The target is a cupin type-2 domain-containing protein.

Target sequence: MIDKIKWDQVTEEWVSPNISRRLVYLNNVMVAKLFLRKGTFVPEHHHESEQITWVFKGALEFQIEGRKVVVGEGQVLPIPSNVPHAATALEDTEEVDIFSPIRRDWLEGKDTYLRRT

Starting minibinder: SPLTPEERAEARASRRESIQNAQAFIERLLAEQERNGGNAGLLFDLRGKLKVLEQVVQEARAAGDGDLVTPEVREAMRRAREVLANN

Computed backbone of the complex, before any changes:
């Protein structure tokens, strides 16, 4: 049965001491709600999934295409498939990543680049 | 062209890791459900993780790696299905 889910009822997974995520997904789309502590660095990586990052609180500084791009509250960053990117949380940050296709590597525990943060 | 023996061994090791990780996610969710009861979020997570494990199990069997589907893996799947059927 299709029904609504509250984000606070979705399991919070701390992938490192500095990053948590909550995942809601179907076959082809994933919405990930993340919290990043100020100063957290997500190392450069790439993936097949297209990504849209949407910052709700705080700010992320992305390194992408040899540039620094700051994404603050209410702003979005669309990242095409296989574009390398890194990010630093400039403040304690609440943000949502939308992926298509879903991040099977996350669901299979093959996301070691995050677990080192 | 077909995989070399080394490439096949690497694919098998990767498959084993996926199965073990998905099993571990399910076992943690089952333990949380037993301690605290289920809620809509926990049940959604459990359903998603069960689907992932079912997919990697099916892929393992198709690749001739069905021996990676241990009794412990099958028990985790059975327990997850039981919880979901009762909720």
């Amino acid at each position: 049965m299709i029904d609504k889910i509250k984000w606070d009822q979705v399991t919070e997974e701390w992938v490192s001491p500095n990053i948590s995520r909550r995942l809601v997904y179907l076959n082809n789309v994933m919405v990930a709600k993340l919290f990043l502590r100020k100063g957290t660095f997500v190392p450069e990586h790439h993936h097949e999934s297209e990504q849209i990052t949407w910052v709700f609180k705080g700010a992320l500084e992305f390194q992408i295409e040899g540039r620094k791009v700051v994404v603050g509250e209410g702003q979005v960053l669309p990242i095409p498939s296989n574009v390398p990117h890194a990010a630093t949380a400039l403040e304690d940050t609440e943000e949502v990543d939308i992926f298509s296709p879903i991040r099977r590597d996350w669901l299979e525990g093959k996301d070691t680049y995050l677990r080192r943060t | 062209s077909p995989l070399t023996p080394e490439e096949r061994a690497e694919a098998r090791a990767s498959r084993r890791e996926s199965i073990q990780n998905a099993q571990a996610f399910i076992e943690r969710l089952l333990a949380e459900q037993e301690r605290n009861g289920g809620n809509a979020g926990l049940l959604f997570d459990l359903r998603g993780k069960l689907k992932v494990l079912e997919q990697v199990v099916q892929e393992a069997r198709a690749a001739g790696d069905g021996d990676l589907v241990t009794p412990e893996v099958r028990e985790a799947m059975r327990r997850a299905r039981e919880v979901l059927a009762n909720n």

Every structure and outcome here reflects a computed picture of the interface, and none was measured in a laboratory.

Our first mutant makes two substitutions in the binder's first helix, F to I at position 25 and L to S at position 29. F25 grazes target E13, W106, L107, G109 and R115, while L29 rests against target T11. The predicted effect is negative, so the starting design remains the running best. No reliable bound arrangement emerges. The smaller side chains may cover the target less well, but we cannot separate their effects.

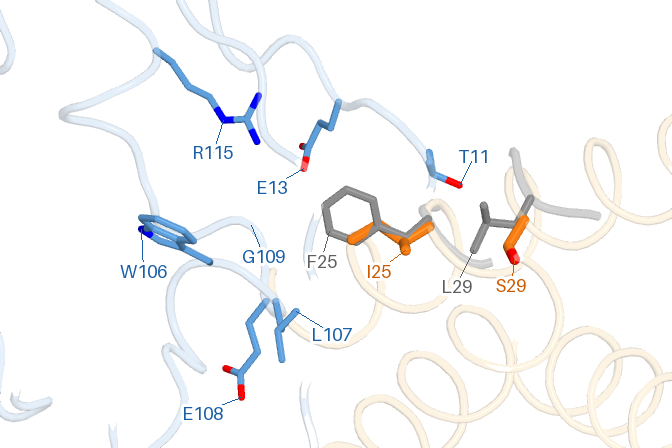
F to I at position 25 and L to S at position 29 near target T11, E13 and W106, with old side chains gray, new ones orange and target residues blue. Only one of the repeated predictions is pictured each time, with dashes for its possible hydrogen bonds; the text follows the consensus of the predictions, so the two can differ.

In the second helix, take G to I at position 48 with E to N at position 59. The glycine just brushes target Y25, and the glutamate forms a salt bridge with target R104. Here the predicted effect is strongly negative, and the binder cannot be placed with confidence. Added bulk, the lost charge pair, or both could be responsible.

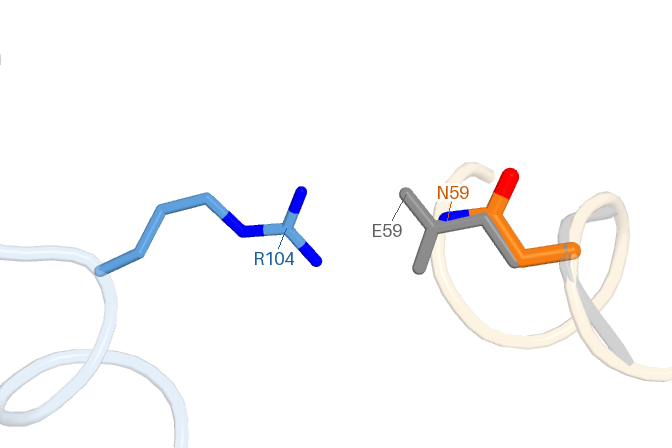
E to N at position 59 beside target R104, with the mutant laid onto the earlier design's pose.

Next comes G to P at position 66, a loop residue with no lasting target contact. The predicted effect is neutral, and we keep the glycine. Proline also stays off the target, which probably explains the result, although binder K49 gains a hydrogen bond to the backbone of target L107.

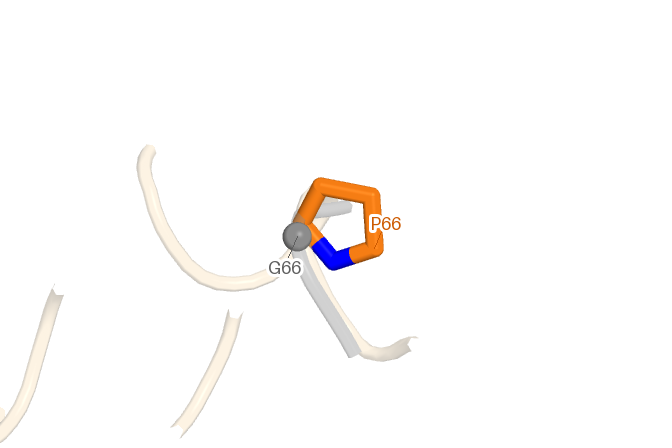
G to P at position 66, with no target residue close enough to draw.

Now consider D to E at position 45, in the second helix, where aspartate hydrogen-bonds to target T11. The predicted effect is strongly positive, making this mutant the running best. Glutamate keeps that bond, adds one to the backbone of T11, and lies against target V10 and T11. Its extra methylene seems to let the same charge reach more partners. Elsewhere, binder F25 settles onto target T11, and binder K49 bonds to the backbone of target L107.

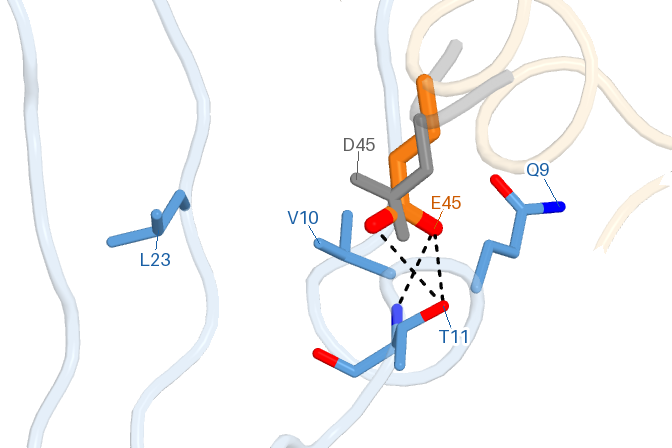
D to E at position 45, with target Q9, V10, T11 and L23.

One helical turn along, K to I at position 49 replaces the lysine that bonds to target L107. This comes out essentially neutral in the prediction, so lysine stays. Isoleucine loses that bond, and binder Q55 comes away from target R104, but the backbone at position 49 now hydrogen-bonds to target Y25. The gain and losses may roughly cancel.

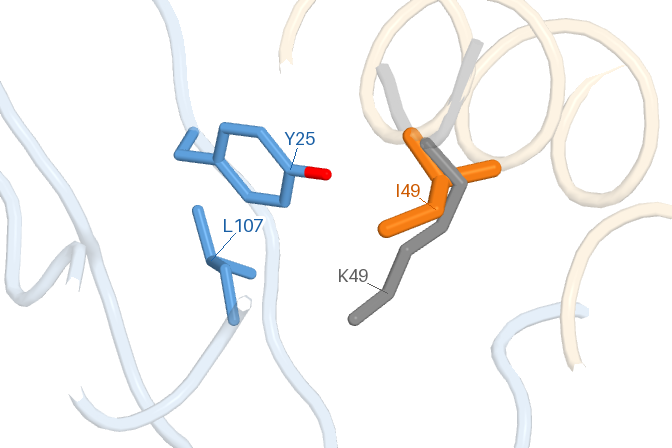
K to I at position 49, with target Y25 and L107.

What about K to R at position 49, replacing that same lysine and its bond to target L107? The predicted effect is positive, and R49 joins E45 in the running best. Arginine bonds to the same backbone, so the contacts alone do not explain the gain. Perhaps its broad guanidinium group offers better hydrogen-bonding geometry.

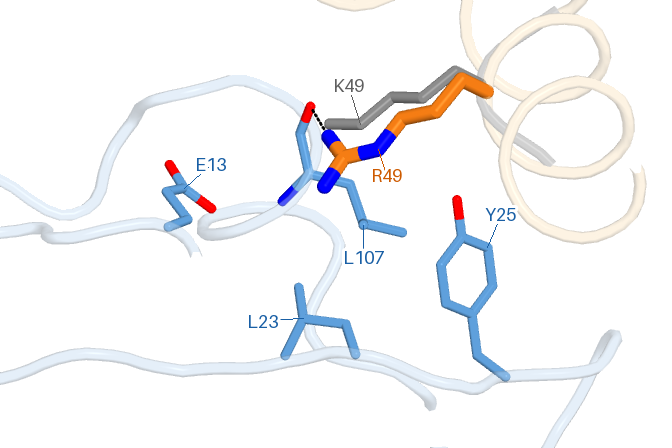
K to R at position 49, with target E13, L23, Y25 and L107.

Next door, G to A at position 48 adds a methyl group where glycine skims target Y25. We get a negative predicted effect and retain glycine. Alanine does sit against Y25, so more contact is not automatically helpful. It may disturb the helix's close approach to the target.

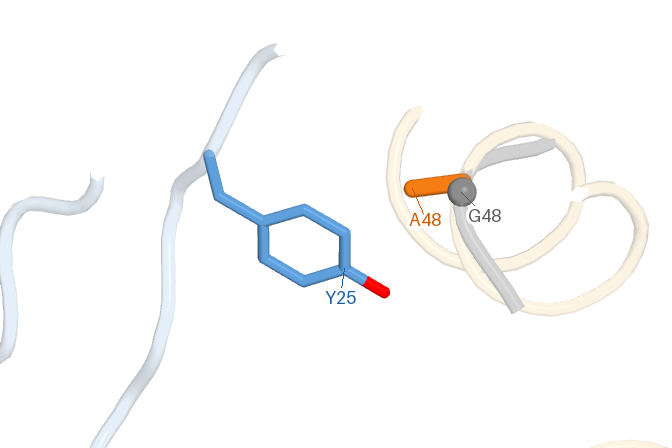
G to A at position 48, beside target Y25.

This mutant combines S to E at position 18, in the first helix, with V to S at position 56, in the second. S18 hydrogen-bonds to target E108 and K110, and both old residues lean on E108. The predicted effect is large and negative. E18 gains a salt bridge to target K110 but brings its negative charge close to E108, while S56 makes no steady contact. Binder S14, E17 and N21 also lose contacts along this stretch, though Q55 gains a bond to target R104. Charge repulsion and lost packing are both plausible causes.

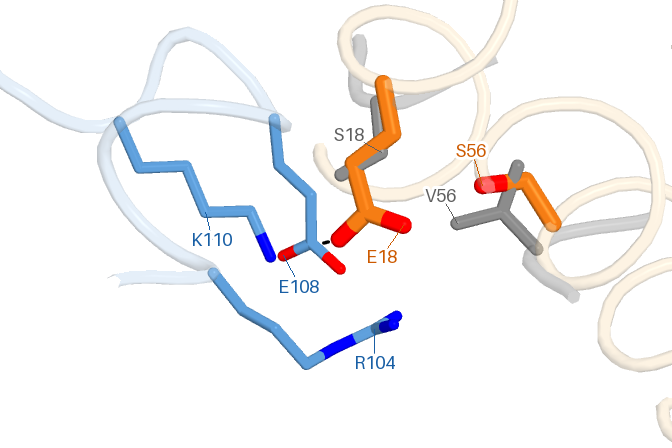
S to E at position 18 and V to S at position 56, with target R104, E108 and K110.

With E to M at position 45, we replace the glutamate that lies against target V10 and T11 and hydrogen-bonds to the latter. The prediction shows a strongly negative effect. Methionine preserves the packing but loses the hydrogen bonds, which suggests that those bonds supply much of glutamate's value.

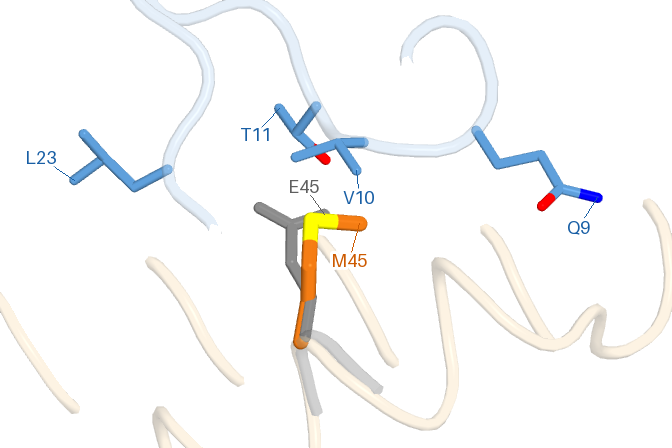
E to M at position 45, with target Q9, V10, T11 and L23.

Here is G to I at position 48 on its own, again at the glycine that brushes target Y25. Its predicted effect is strongly negative. Isoleucine presses against Y25 and its backbone bonds to that residue, so the contacts offer no obvious explanation. A branched, nonpolar side chain may fit awkwardly here. This substitution could also have been enough to spoil the earlier pair, leaving the importance of binder E59 unsettled.

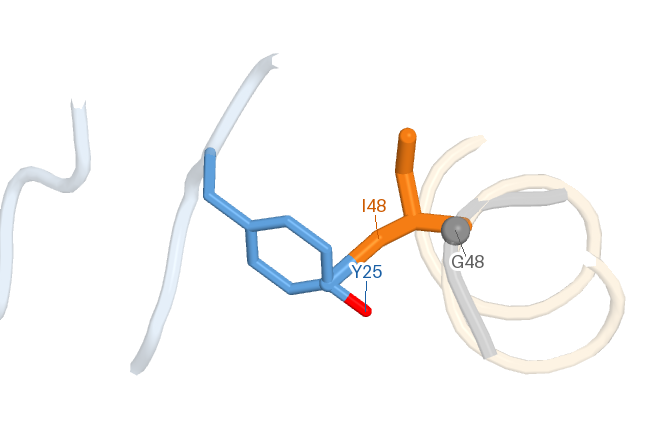
G to I at position 48, beside target Y25.

In the loop before the second helix, N to Q at position 39 lengthens an amide that rests on target Q9. The predicted effect is negligible, and asparagine stays. Glutamine only grazes Q9, while binder E17 loses its contact with target K110 and binder N21 its bond to the backbone of target E108. These contacts appear to allow some give.

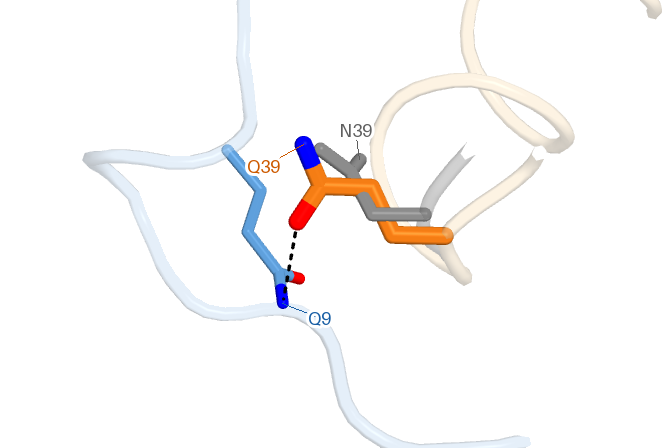
N to Q at position 39, beside target Q9.

Now take F to G at position 44, in the second helix, whose ring sits on target I5, V24 and L26. A strongly negative predicted effect follows, with no dependable bound structure. Glycine probably leaves this hydrophobic patch uncovered, and it may also loosen the helix.

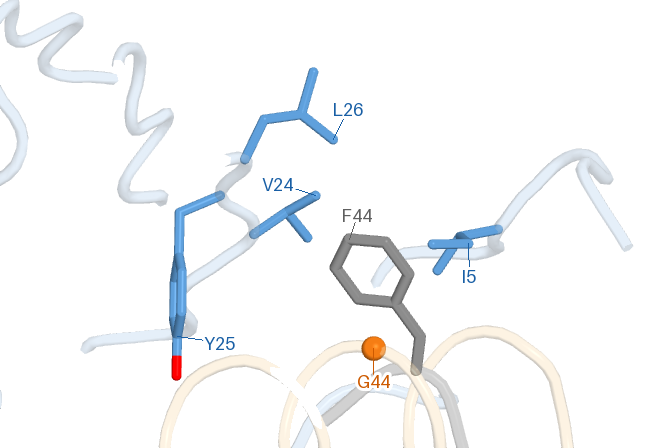
F to G at position 44, with target I5, V24, Y25 and L26.

Another mutant pairs F to I at position 44, on that same patch, with Q to Y at position 55, where glutamine lies against target R104. Again the predicted effect is strongly negative, and the binder's placement is uncertain. Isoleucine may lack the ring's reach and flat surface, although the tyrosine could also be at fault.

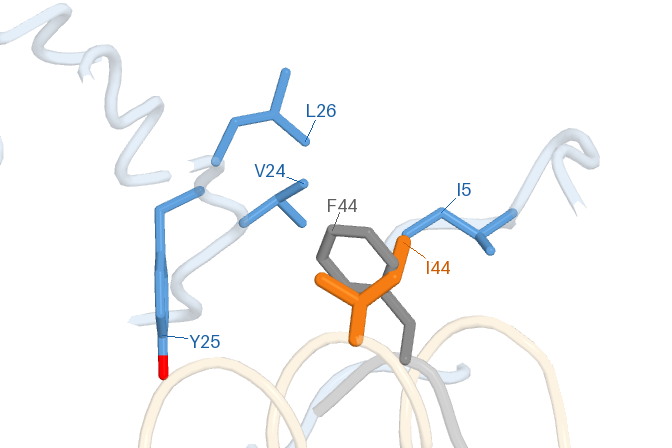
F to I at position 44, with target I5, V24, Y25 and L26.

With R to V at position 49, we exchange the arginine that bonds to the backbone of target L107. The predicted effect is sharply negative, and no convincing complex forms. Valine's side chain cannot make that bond, but neither could isoleucine's, which matched lysine. Valine's shorter reach may therefore matter too, and it faces a tougher comparison in arginine.

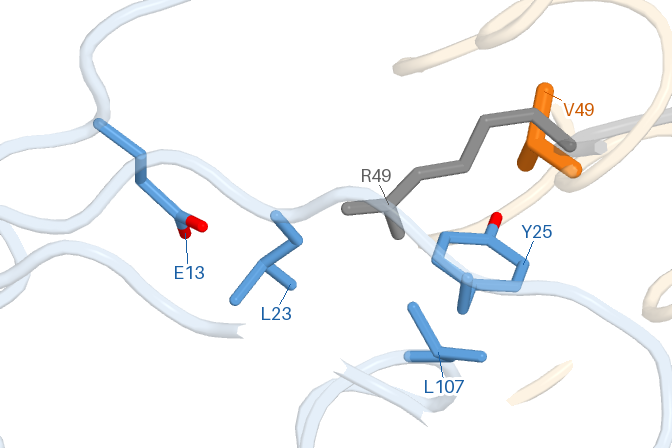
R to V at position 49, with target E13, L23, Y25 and L107.

Then E to F at position 45 puts a ring where glutamate touches target V10 and bonds to T11. This has a strongly negative predicted effect, with no trustworthy pose to inspect. Together with the aspartate and methionine results, it suggests that this site needs both reach and a good hydrogen-bond acceptor.

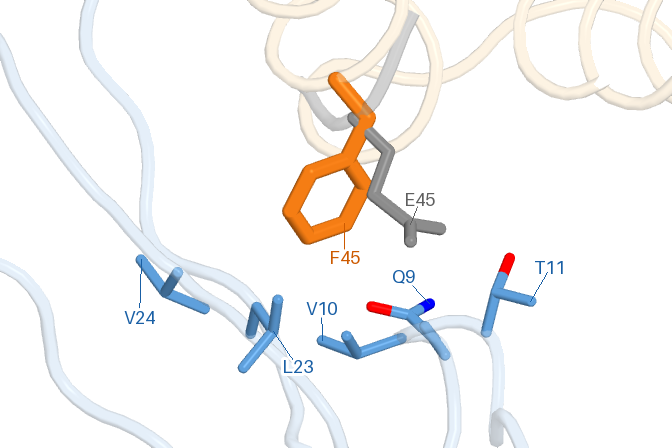
E to F at position 45, with target Q9, V10, T11, L23 and V24.

Consider A to L at position 22 together with A to P at position 40. A22, in the first helix, has no steady target contact, while A40, at the start of the second, lightly touches target K4, I5 and Q9. The predicted effect is positive, and both substitutions enter the running best. Leucine reaches target E108 and proline keeps alanine's light contacts, although binder E17 and V52 come away from target K110 and L107, respectively. Binder E59 also no longer sits near the like charge of target E108. New packing, reduced repulsion or a stiffer helix start could each help, so neither substitution gets sole credit.

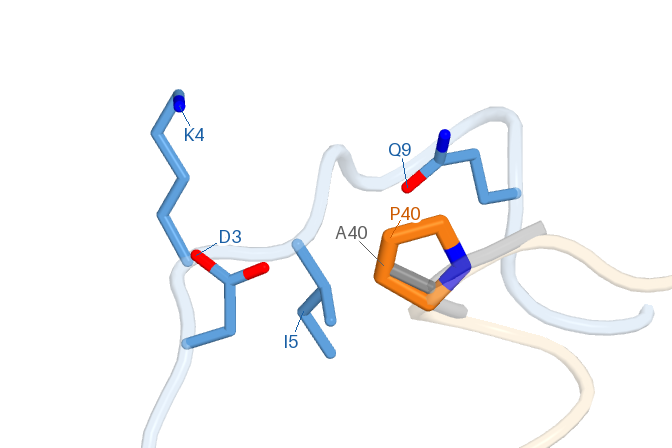
A to P at position 40, with target D3, K4, I5 and Q9.

Now we have G to Q at position 48, at the glycine skimming target Y25, with A to V at position 76, which sits off the interface in the third helix. Overall the predicted effect is neutral, and neither is carried forward. Glutamine lies against Y25 and hydrogen-bonds to its backbone, while valine stays clear of the target. Binder F44 gains contact with target L26, but binder R49 loses its bond to target L107. Unlike alanine and isoleucine, glutamine may offset its bulk with a side-chain hydrogen bond, though the second substitution leaves that uncertain.

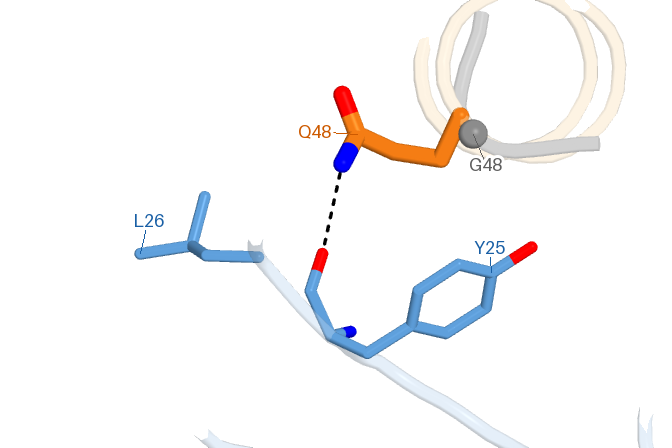
G to Q at position 48, with target Y25 and L26.

The best design overall carries A to L at position 22, A to P at position 40, D to E at position 45 and K to R at position 49. Relative to the start, their combined predicted effect is strongly positive, and the interface is modelled with confidence.

Final sequence: SPLTPEERAEARASRRESIQNLQAFIERLLAEQERNGGNPGLLFELRGRLKVLEQVVQEARAAGDGDLVTPEVREAMRRAREVLANN

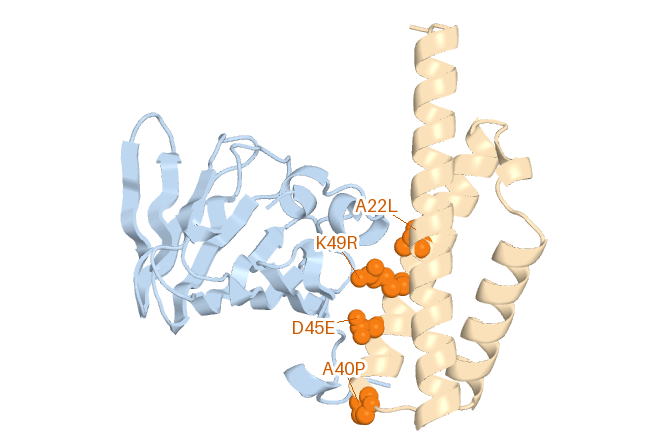
The whole final complex, with the target pale blue, the binder pale orange and side chains that differ from the start as orange spheres.

So what does this target want? On the binder's second helix, the predictions favor phenylalanine at 44 to cover target I5, V24 and Y25, glutamate at 45 to hydrogen-bond with target T11, and arginine at 49 to reach the backbone of target L107. Binder K51 bonds to target N27 and E59 pairs with target R104, though neither is tested alone. On the first helix, small polar residues at 14, 18 and 21 engage target E108 through K110, and leucine at 22 is favored jointly with proline at 40.

The predictions argue against stripping the ring from 44, making 45 hydrophobic, or shortening 49 to valine. Position 48 does better with glycine than with alanine or isoleucine, while glutamine may be tolerated. More tentatively, they disfavor bringing a negative charge up to target E108 while removing the packing beside it.